A tryptophan on a β-strand is the most distinctive residue of this site on an SRPBCC family protein from an unclassified Sagittula. It offers a broad aromatic face amid strands, loops and helices that carry many polar and charged groups. The binder is an antibody Fv, with its heavy chain (HC) and light chain (LC) each numbered sequentially rather than by an antibody convention.

Target sequence: MTLTIRKSVMLSASKDTVWDHLTRAELLGKWFNPARADLSEGQPYELYNAANDNTLCWGTVEKLSPKDHMRWSFTVSPLNGTMTTVTWDLETVPGGTQLSLVHSGLPEGAEDFAVVLGFDKGWHEFMGRLHEIDKMGLPTPCHELT

Starting design: VH: EVQLVESGGGLIQPGGSLRLSCAASGLTISNHPMSWVRQAPGKGLEWVSVIVTKDYTSYADSVKGRFTISRDNSKNTLYLQMNSLRAEDTAVYYCARGPLVLKSWGQGTLVTVSS VL: DIQMTQSPSSLSASVGDRVTITCQASQDINKYLNWYQQKPGKAPKLLIYDAKKLQTGVPSRFSGSGSGTDFTFTISSLQPEDIATYYCQQFKKLPITFGQGTRLEIK

Predicted complex (target, then binder):
Amino acid sequence: MTLTIRKSVMLSASKDTVWDHLTRAELLGKWFNPARADLSEGQPYELYNAANDNTLCWGTVEKLSPKDHMRWSFTVSPLNGTMTTVTWDLETVPGGTQLSLVHSGLPEGAEDFAVVLGFDKGWHEFMGRLHEIDKMGLPTPCHELT
Amino acid sequence: EVQLVESGGGLIQPGGSLRLSCAASGLTISNHPMSWVRQAPGKGLEWVSVIVTKDYTSYADSVKGRFTISRDNSKNTLYLQMNSLRAEDTAVYYCARGPLVLKSWGQGTLVTVSS
Amino acid sequence: DIQMTQSPSSLSASVGDRVTITCQASQDINKYLNWYQQKPGKAPKLLIYDAKKLQTGVPSRFSGSGSGTDFTFTISSLQPEDIATYYCQQFKKLPITFGQGTRLEIK
């Protein structure tokens, strides 16, 4: 058995704008951590600390349905090579977009629970940051994807 | 300090097999995507393969089906199994840290494929 | 696959000269380009990433610029220890690809 973290935020921005903040390298850095390159299906990704250039988390973009759904394989150094799954889903709601995260495949054991708590706290803080930036108006980026 | 040391190169006839090793110190190999890059004598750099996760490896078209990248986390070592070798596989093989930006490189091991 | 074309293939310059090497991508790669230095008999060394960011420990005489498809690498004042072959490399997506290299020699 594995543990699962679930989070949702309601944003006033459109699905297009929210999607760009999940997939564009620099826009991810406004609320979470920047990627080394824009995310695209079937490609590896690394999210890193801009202050020291250290990689924080990495994996692959396993599935990408534009403006609707994205799935990452996801790991960090404390997981010692264990892979987890992060899924993002966007849904139009009155007045904006609901962004939902599911982080699954997390270890159950007492030995790893501090890492699980760290993920839970981290997602809460980062998605709250995205909500705060949304209150100020998320930028409308160029939609050229390559 | 990160050190990557390749070994296992040598002279082999076409159709033969070799396994290259890349022993790492100063980093835990399971915590980093790792790549192989090769350089034919007097030529430029060519990406060969990457291992990003247990479930994600990728290969250049020129080596798909013949080469397999892997790692042994207990030995902190990256491998490249090379089968069905051809003359055009003759090169110095480097291991490097990263899938996209290659920050740390080994010194390379020479593979020569000739009759 | 994204093809990278470097110019020139080789270059001779004097100590103190400004040296410029260009790199062109076959499609838009944003700023996702690196520059590597390879001295004879040695492994490549990362100098510049993200088109213009200097890797730690790299002298300030090295610089990079550009975005999209056209990129430039510059040595502001050539030093004797800069004899090497220089490679650009895109990292927008796999397969990562390198330019053919520019061999730099001192006159």

All structures and outcomes here are computed, and none has been confirmed by experiment. Each round makes a change to the best design so far, the incumbent, and is judged against it.

The first round makes the change HC Y56→F in CDR-H2. The tyrosine rests its ring on target P44 and T60 and forms a hydrogen bond to the backbone of target G42. This change is predicted to weaken binding, and the starting design remains the incumbent. Phenylalanine preserves the ring contacts but has no hydroxyl, so the lost hydrogen bond is the likely cost in this setting.

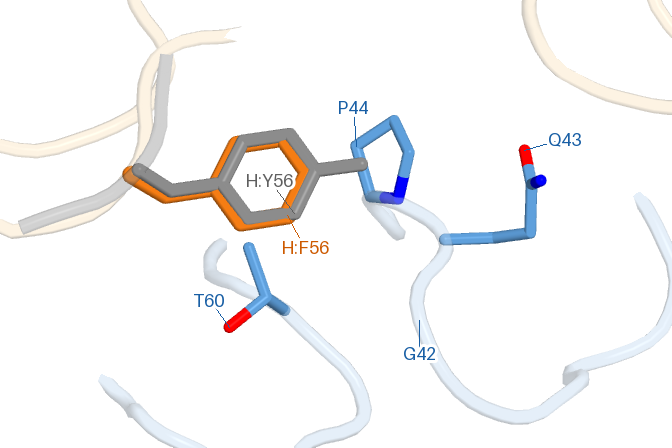
HC Y56→F is shown with the old side chain in gray, the new one in orange, and target G42, Q43, P44 and T60 in blue. Only one of the repeated predictions is pictured each time, with dashes for its possible hydrogen bonds; some don't hold up in repeat predictions, and the text doesn't count them.

Round two tries HC P99→W in CDR-H3, where the proline lies against target P44 and E46. The substitution is expected to hurt badly and is discarded. The variant cannot be placed on the target with any confidence, so there are no new contacts to describe. A plausible inference is that the bulky indole does not fit the space that a compact proline occupies.

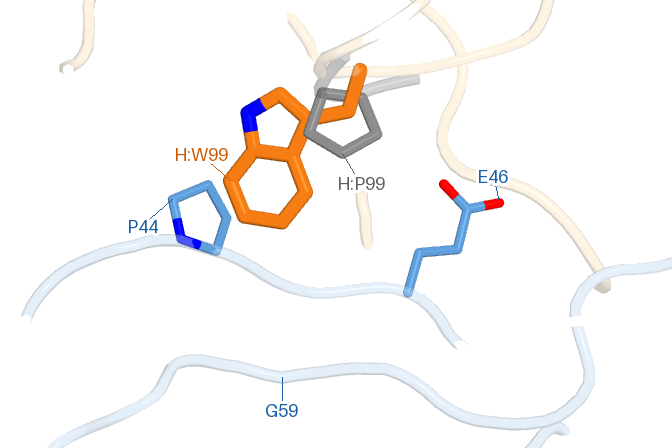
HC P99→W is shown beside target P44, E46 and G59.

In round three, LC F91→K replaces a CDR-L3 phenylalanine that leans on the target loop residues R36 and A37. The lysine is predicted to strengthen binding, and this variant becomes the incumbent. Aromatic packing gives way to a hydrogen bond with the backbone of target R36. Although arginine is also positive, its backbone carbonyl is an acceptor, and this spot may suit a flexible donor better than a nonpolar ring.

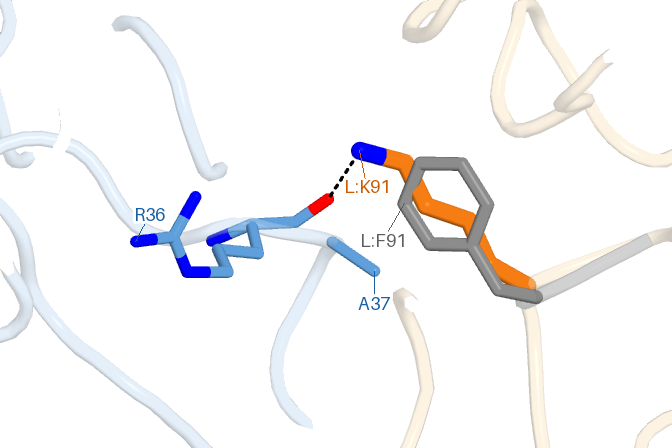
LC F91→K appears with target R36 and A37.

Round four tests LC Y32→F in CDR-L1. This tyrosine covers target A25, A37 and D38 and is hydrogen-bonded to D38. Removing its hydroxyl is expected to help, and the change is carried forward. The ring keeps its packing partners without the hydrogen bond, while LC K53 in CDR-L2 gains a salt bridge to target E26. The light chain may settle a little differently, with the new ion pair more than repaying the loss.

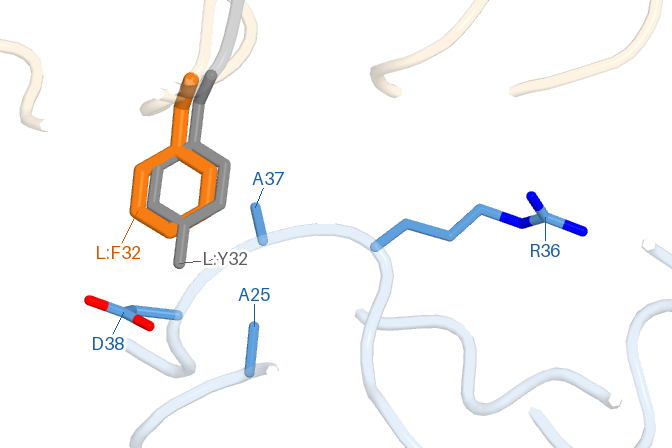
LC Y32→F is drawn among target A25, R36, A37 and D38.

With HC P99→A, round five returns to the proline that contacts target P44 and E46. Predicted binding is essentially unchanged, so the incumbent stays. Alanine only grazes those residues, and HC L100 loses its contact with target P44. However, HC N31 gains a hydrogen bond to target S77 and HC P33 meets target E46, which suggests that neighbors can compensate for a smaller side chain.

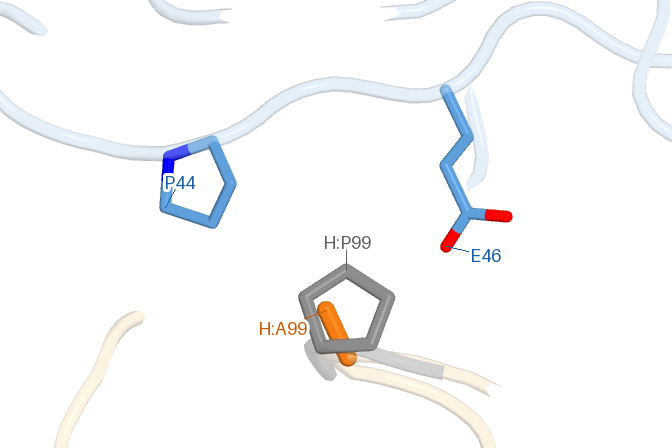
HC P99→A is shown with target P44 and E46.

Round six introduces LC K31→H in CDR-L1, where the lysine lies along target E26 and forms a salt bridge with it. The change is expected neither to help nor to hurt, and it is not kept. Histidine makes a hydrogen bond to the same glutamate, while the salt bridge from LC K53 also disappears. A hydrogen bond apparently serves this carboxylate about as well as charge pairing does.

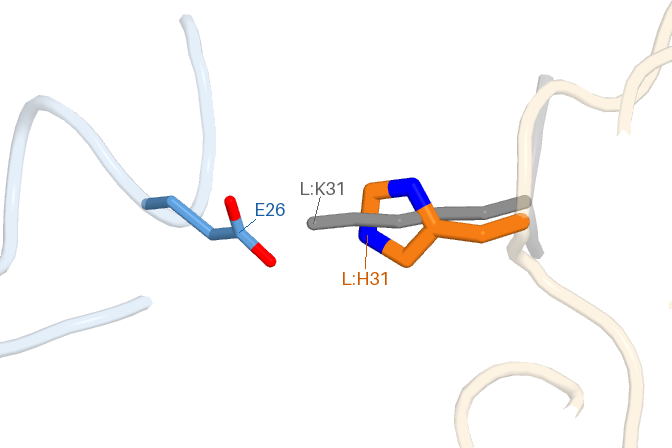
LC K31→H appears next to target E26.

The change in round seven is HC P99→K, again at the proline set against target P44 and E46. It is predicted to weaken binding severely, and the proline is retained. No reliable arrangement of the complex emerges. Lysine could in principle pair with target E46, but alongside the tryptophan and alanine results, this outcome points to limited room that an opposite charge cannot overcome.

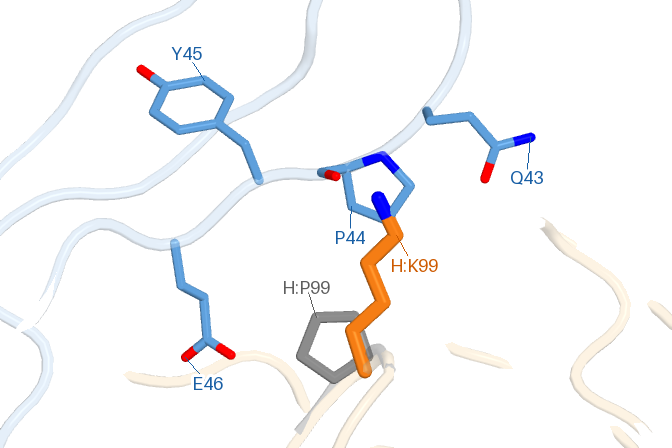
HC P99→K is laid onto the earlier design's pose, with target Q43, P44, Y45 and E46.

Round eight repeats HC Y56→F, now in an incumbent carrying LC K91 and LC F32. The tyrosine still touches target P44 and T60 and bonds to the backbone of target G42. This time the prediction is for little effect on binding, and the tyrosine stays. Phenylalanine keeps the packing and loses the hydrogen bond just as before, so these contacts do not explain the difference. The value of the hydroxyl seems to depend on the rest of the interface.

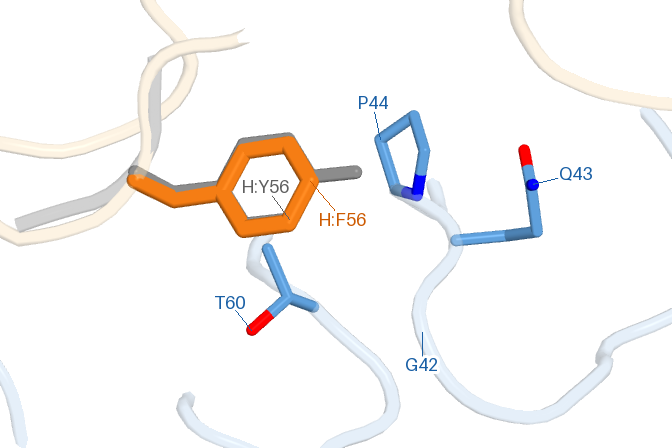
HC Y56→F is drawn with target G42, Q43, P44 and T60.

In round nine, HC K103→H alters a CDR-H3 lysine that engages target D53 through both a salt bridge and a hydrogen bond to its backbone, while sitting near the positive target R36. Binding is expected to stay about level, leaving the incumbent in place. Histidine makes only glancing contact with either residue. The lost attraction may be balanced by relief from repulsion.

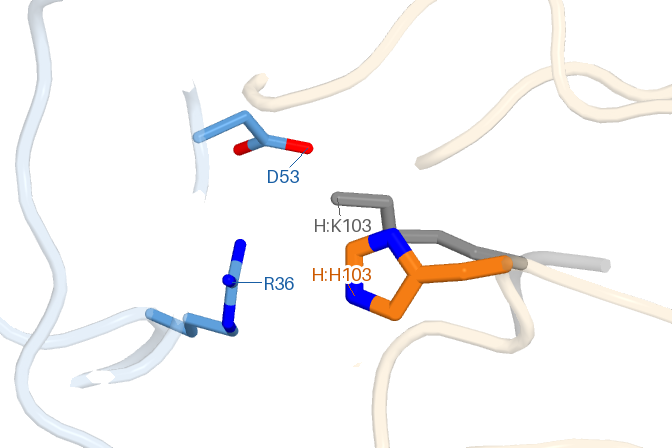
HC K103→H is shown with target R36 and D53.

Round ten tries HC K103→W at the same lysine, paired with target D53 and close to target R36. Tryptophan is predicted neither to strengthen nor to weaken binding and is not adopted. It lies against target R36, while LC Y49 touches and hydrogen-bonds to target D53 and HC Y56 presses on target G42. Meanwhile HC V101 leaves target R36, and LC K53 loses its salt bridge to target E26. These gains and losses probably cancel.

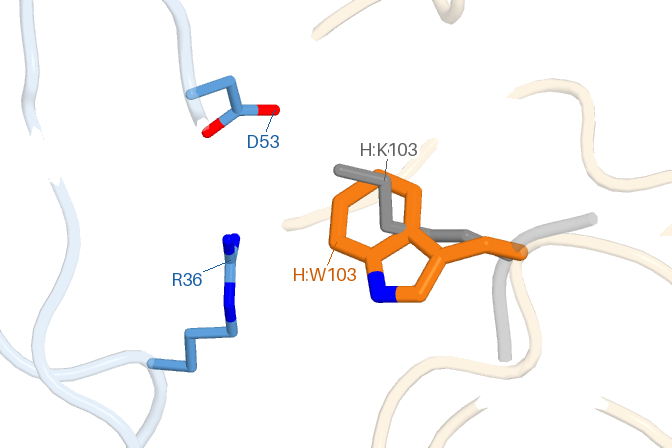
HC K103→W appears alongside target R36 and D53.

Round eleven moves to the framework with LC Y49→W, at a tyrosine that only brushes target Y48. No appreciable difference in binding is predicted, and the incumbent stands. The larger ring makes fuller contact with target Y48 and reaches target D53, but the salt bridge between LC K53 and target E26 is lost, perhaps offsetting the added packing.

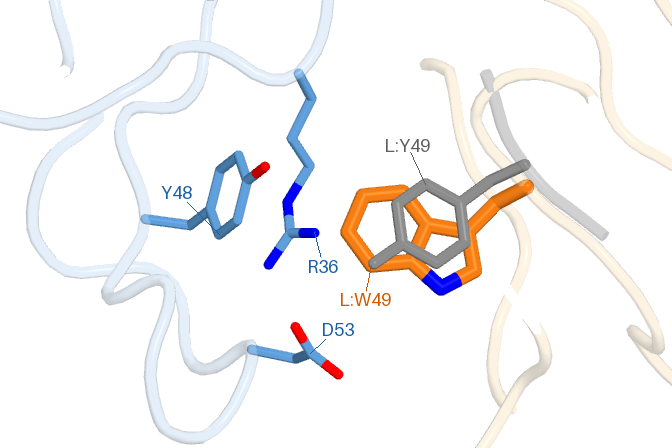
LC Y49→W is drawn near target R36, Y48 and D53.

In round twelve, HC S30→I replaces a CDR-H1 serine in marginal contact with the site's tryptophan, target W58. The change is predicted to strengthen binding and joins the incumbent. Isoleucine settles against N80 in a target loop. Its larger, nonpolar side chain probably buries surface that serine is too short to reach, and no contact elsewhere is given up.

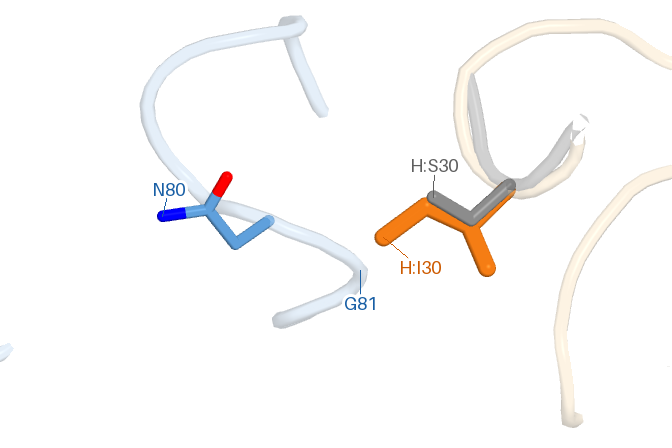
HC S30→I is shown beside target N80 and G81.

Round thirteen makes the adjacent change HC N31→T, where the asparagine rests on both target W58 and S77. Threonine is expected to hurt, so the asparagine remains. The new side chain keeps the contact with target W58 but not with S77. Being shorter and branched near the backbone, it is likely less able to span the two.

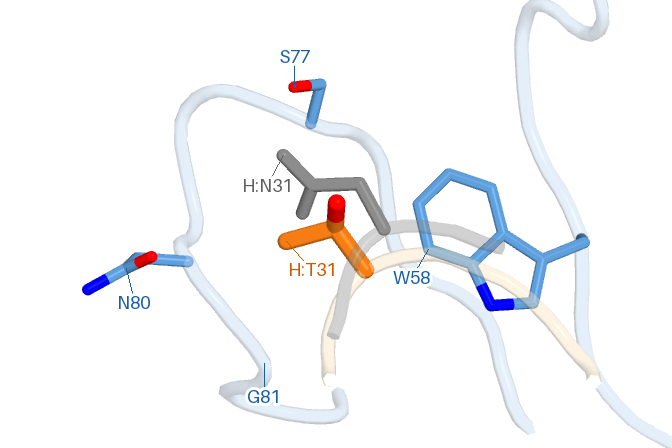
HC N31→T appears with target W58, S77, N80 and G81.

Round fourteen tests LC N30→F, at a CDR-L1 asparagine that scarcely reaches target D38. Predicted binding hardly moves, and the change is set aside. The ring meets C142 and H143 near the target's C-terminus, and LC K92 gains a hydrogen bond to target T146, while LC K53 loses its salt bridge to target E26. Contacts with a possibly mobile chain end may be worth little, or may merely balance that loss.

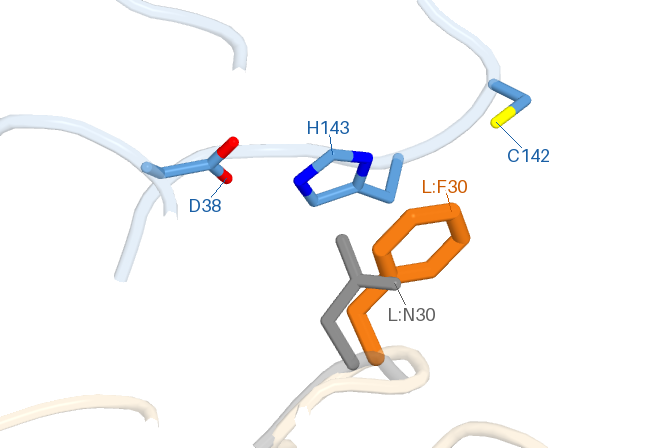
LC N30→F is drawn with target D38, C142 and H143.

In round fifteen, HC I30→L exchanges the isoleucine lying on target N80 for its isomer. The effect on binding is expected to be negligible, and isoleucine is kept. Leucine touches both target N80 and G81, which suggests that nonpolar bulk matters more here than the position of the branch.

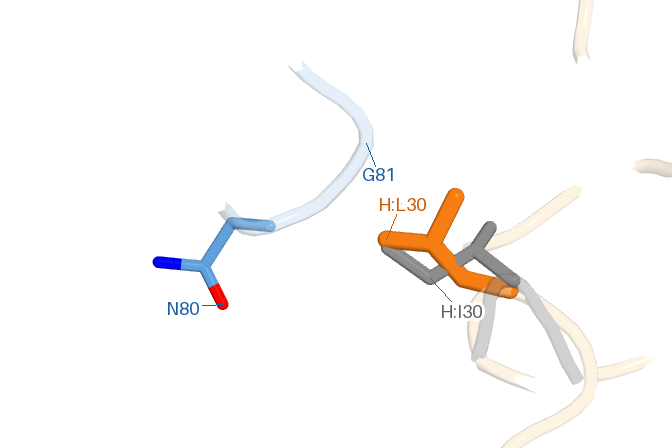
HC I30→L is shown next to target N80 and G81.

Round sixteen applies LC K31→Y to the lysine that contacts target E26 and pairs with its charge. The variant is predicted to bind about as well as the incumbent and does not replace it. Tyrosine rests on target L145 instead, and neither it nor LC K53 forms a salt bridge to target E26. Nonpolar contact appears to stand in for the ion pairs without improving on them.

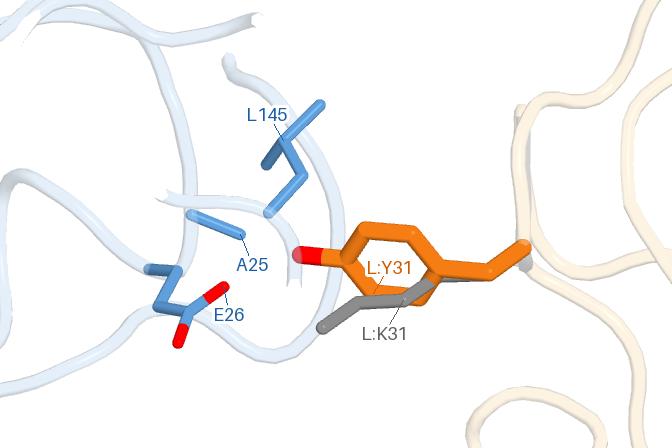
LC K31→Y appears among target A25, E26 and L145.

The best design overall is the incumbent from round twelve, which combines LC F91→K, LC Y32→F and HC S30→I. Together these changes are predicted to strengthen binding greatly over the start, and the interface is modelled with confidence.

Final design: VH: EVQLVESGGGLIQPGGSLRLSCAASGLTIINHPMSWVRQAPGKGLEWVSVIVTKDYTSYADSVKGRFTISRDNSKNTLYLQMNSLRAEDTAVYYCARGPLVLKSWGQGTLVTVSS VL: DIQMTQSPSSLSASVGDRVTITCQASQDINKFLNWYQQKPGKAPKLLIYDAKKLQTGVPSRFSGSGSGTDFTFTISSLQPEDIATYYCQQKKKLPITFGQGTRLEIK

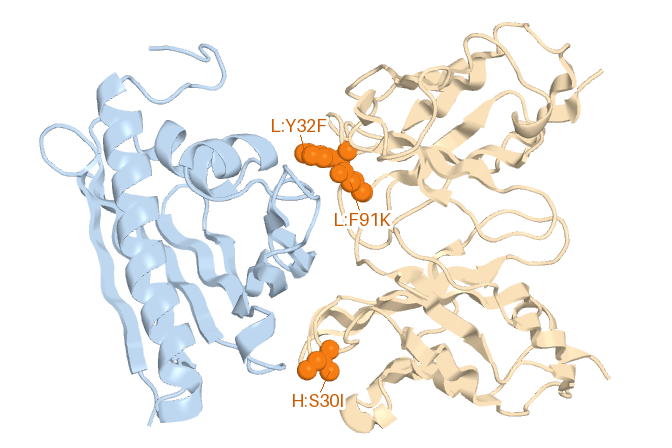
The whole final complex is shown with the target in pale blue, the binder in pale orange, and the side chains that differ from the start as orange spheres.

The predictions favor a heavy chain that fits closely over the target's strands. HC N31 and P33 cover target W58, while HC V52, Y56, P99 and L100 gather with LC L94 around target P44. HC position 99 needs a compact residue such as proline or alanine. Asparagine is preferred to threonine at HC position 31, and an aliphatic side chain at HC position 30 suits target N80. Tyrosine is the safer choice at HC position 56, although its advantage depends on context.

In the light chain, the predictions favor lysine at position 91 as a donor to the backbone of target R36, and phenylalanine at position 32 over target A25, A37 and D38. Lysines pair with target E26 and D53, but these salt bridges can be traded for other contacts with little predicted effect. The clearest thing to avoid is a long or bulky side chain at HC position 99. Larger aromatic residues at HC position 103 or LC positions 30, 31 and 49 add contacts while displacing others, and bring no expected gain in binding.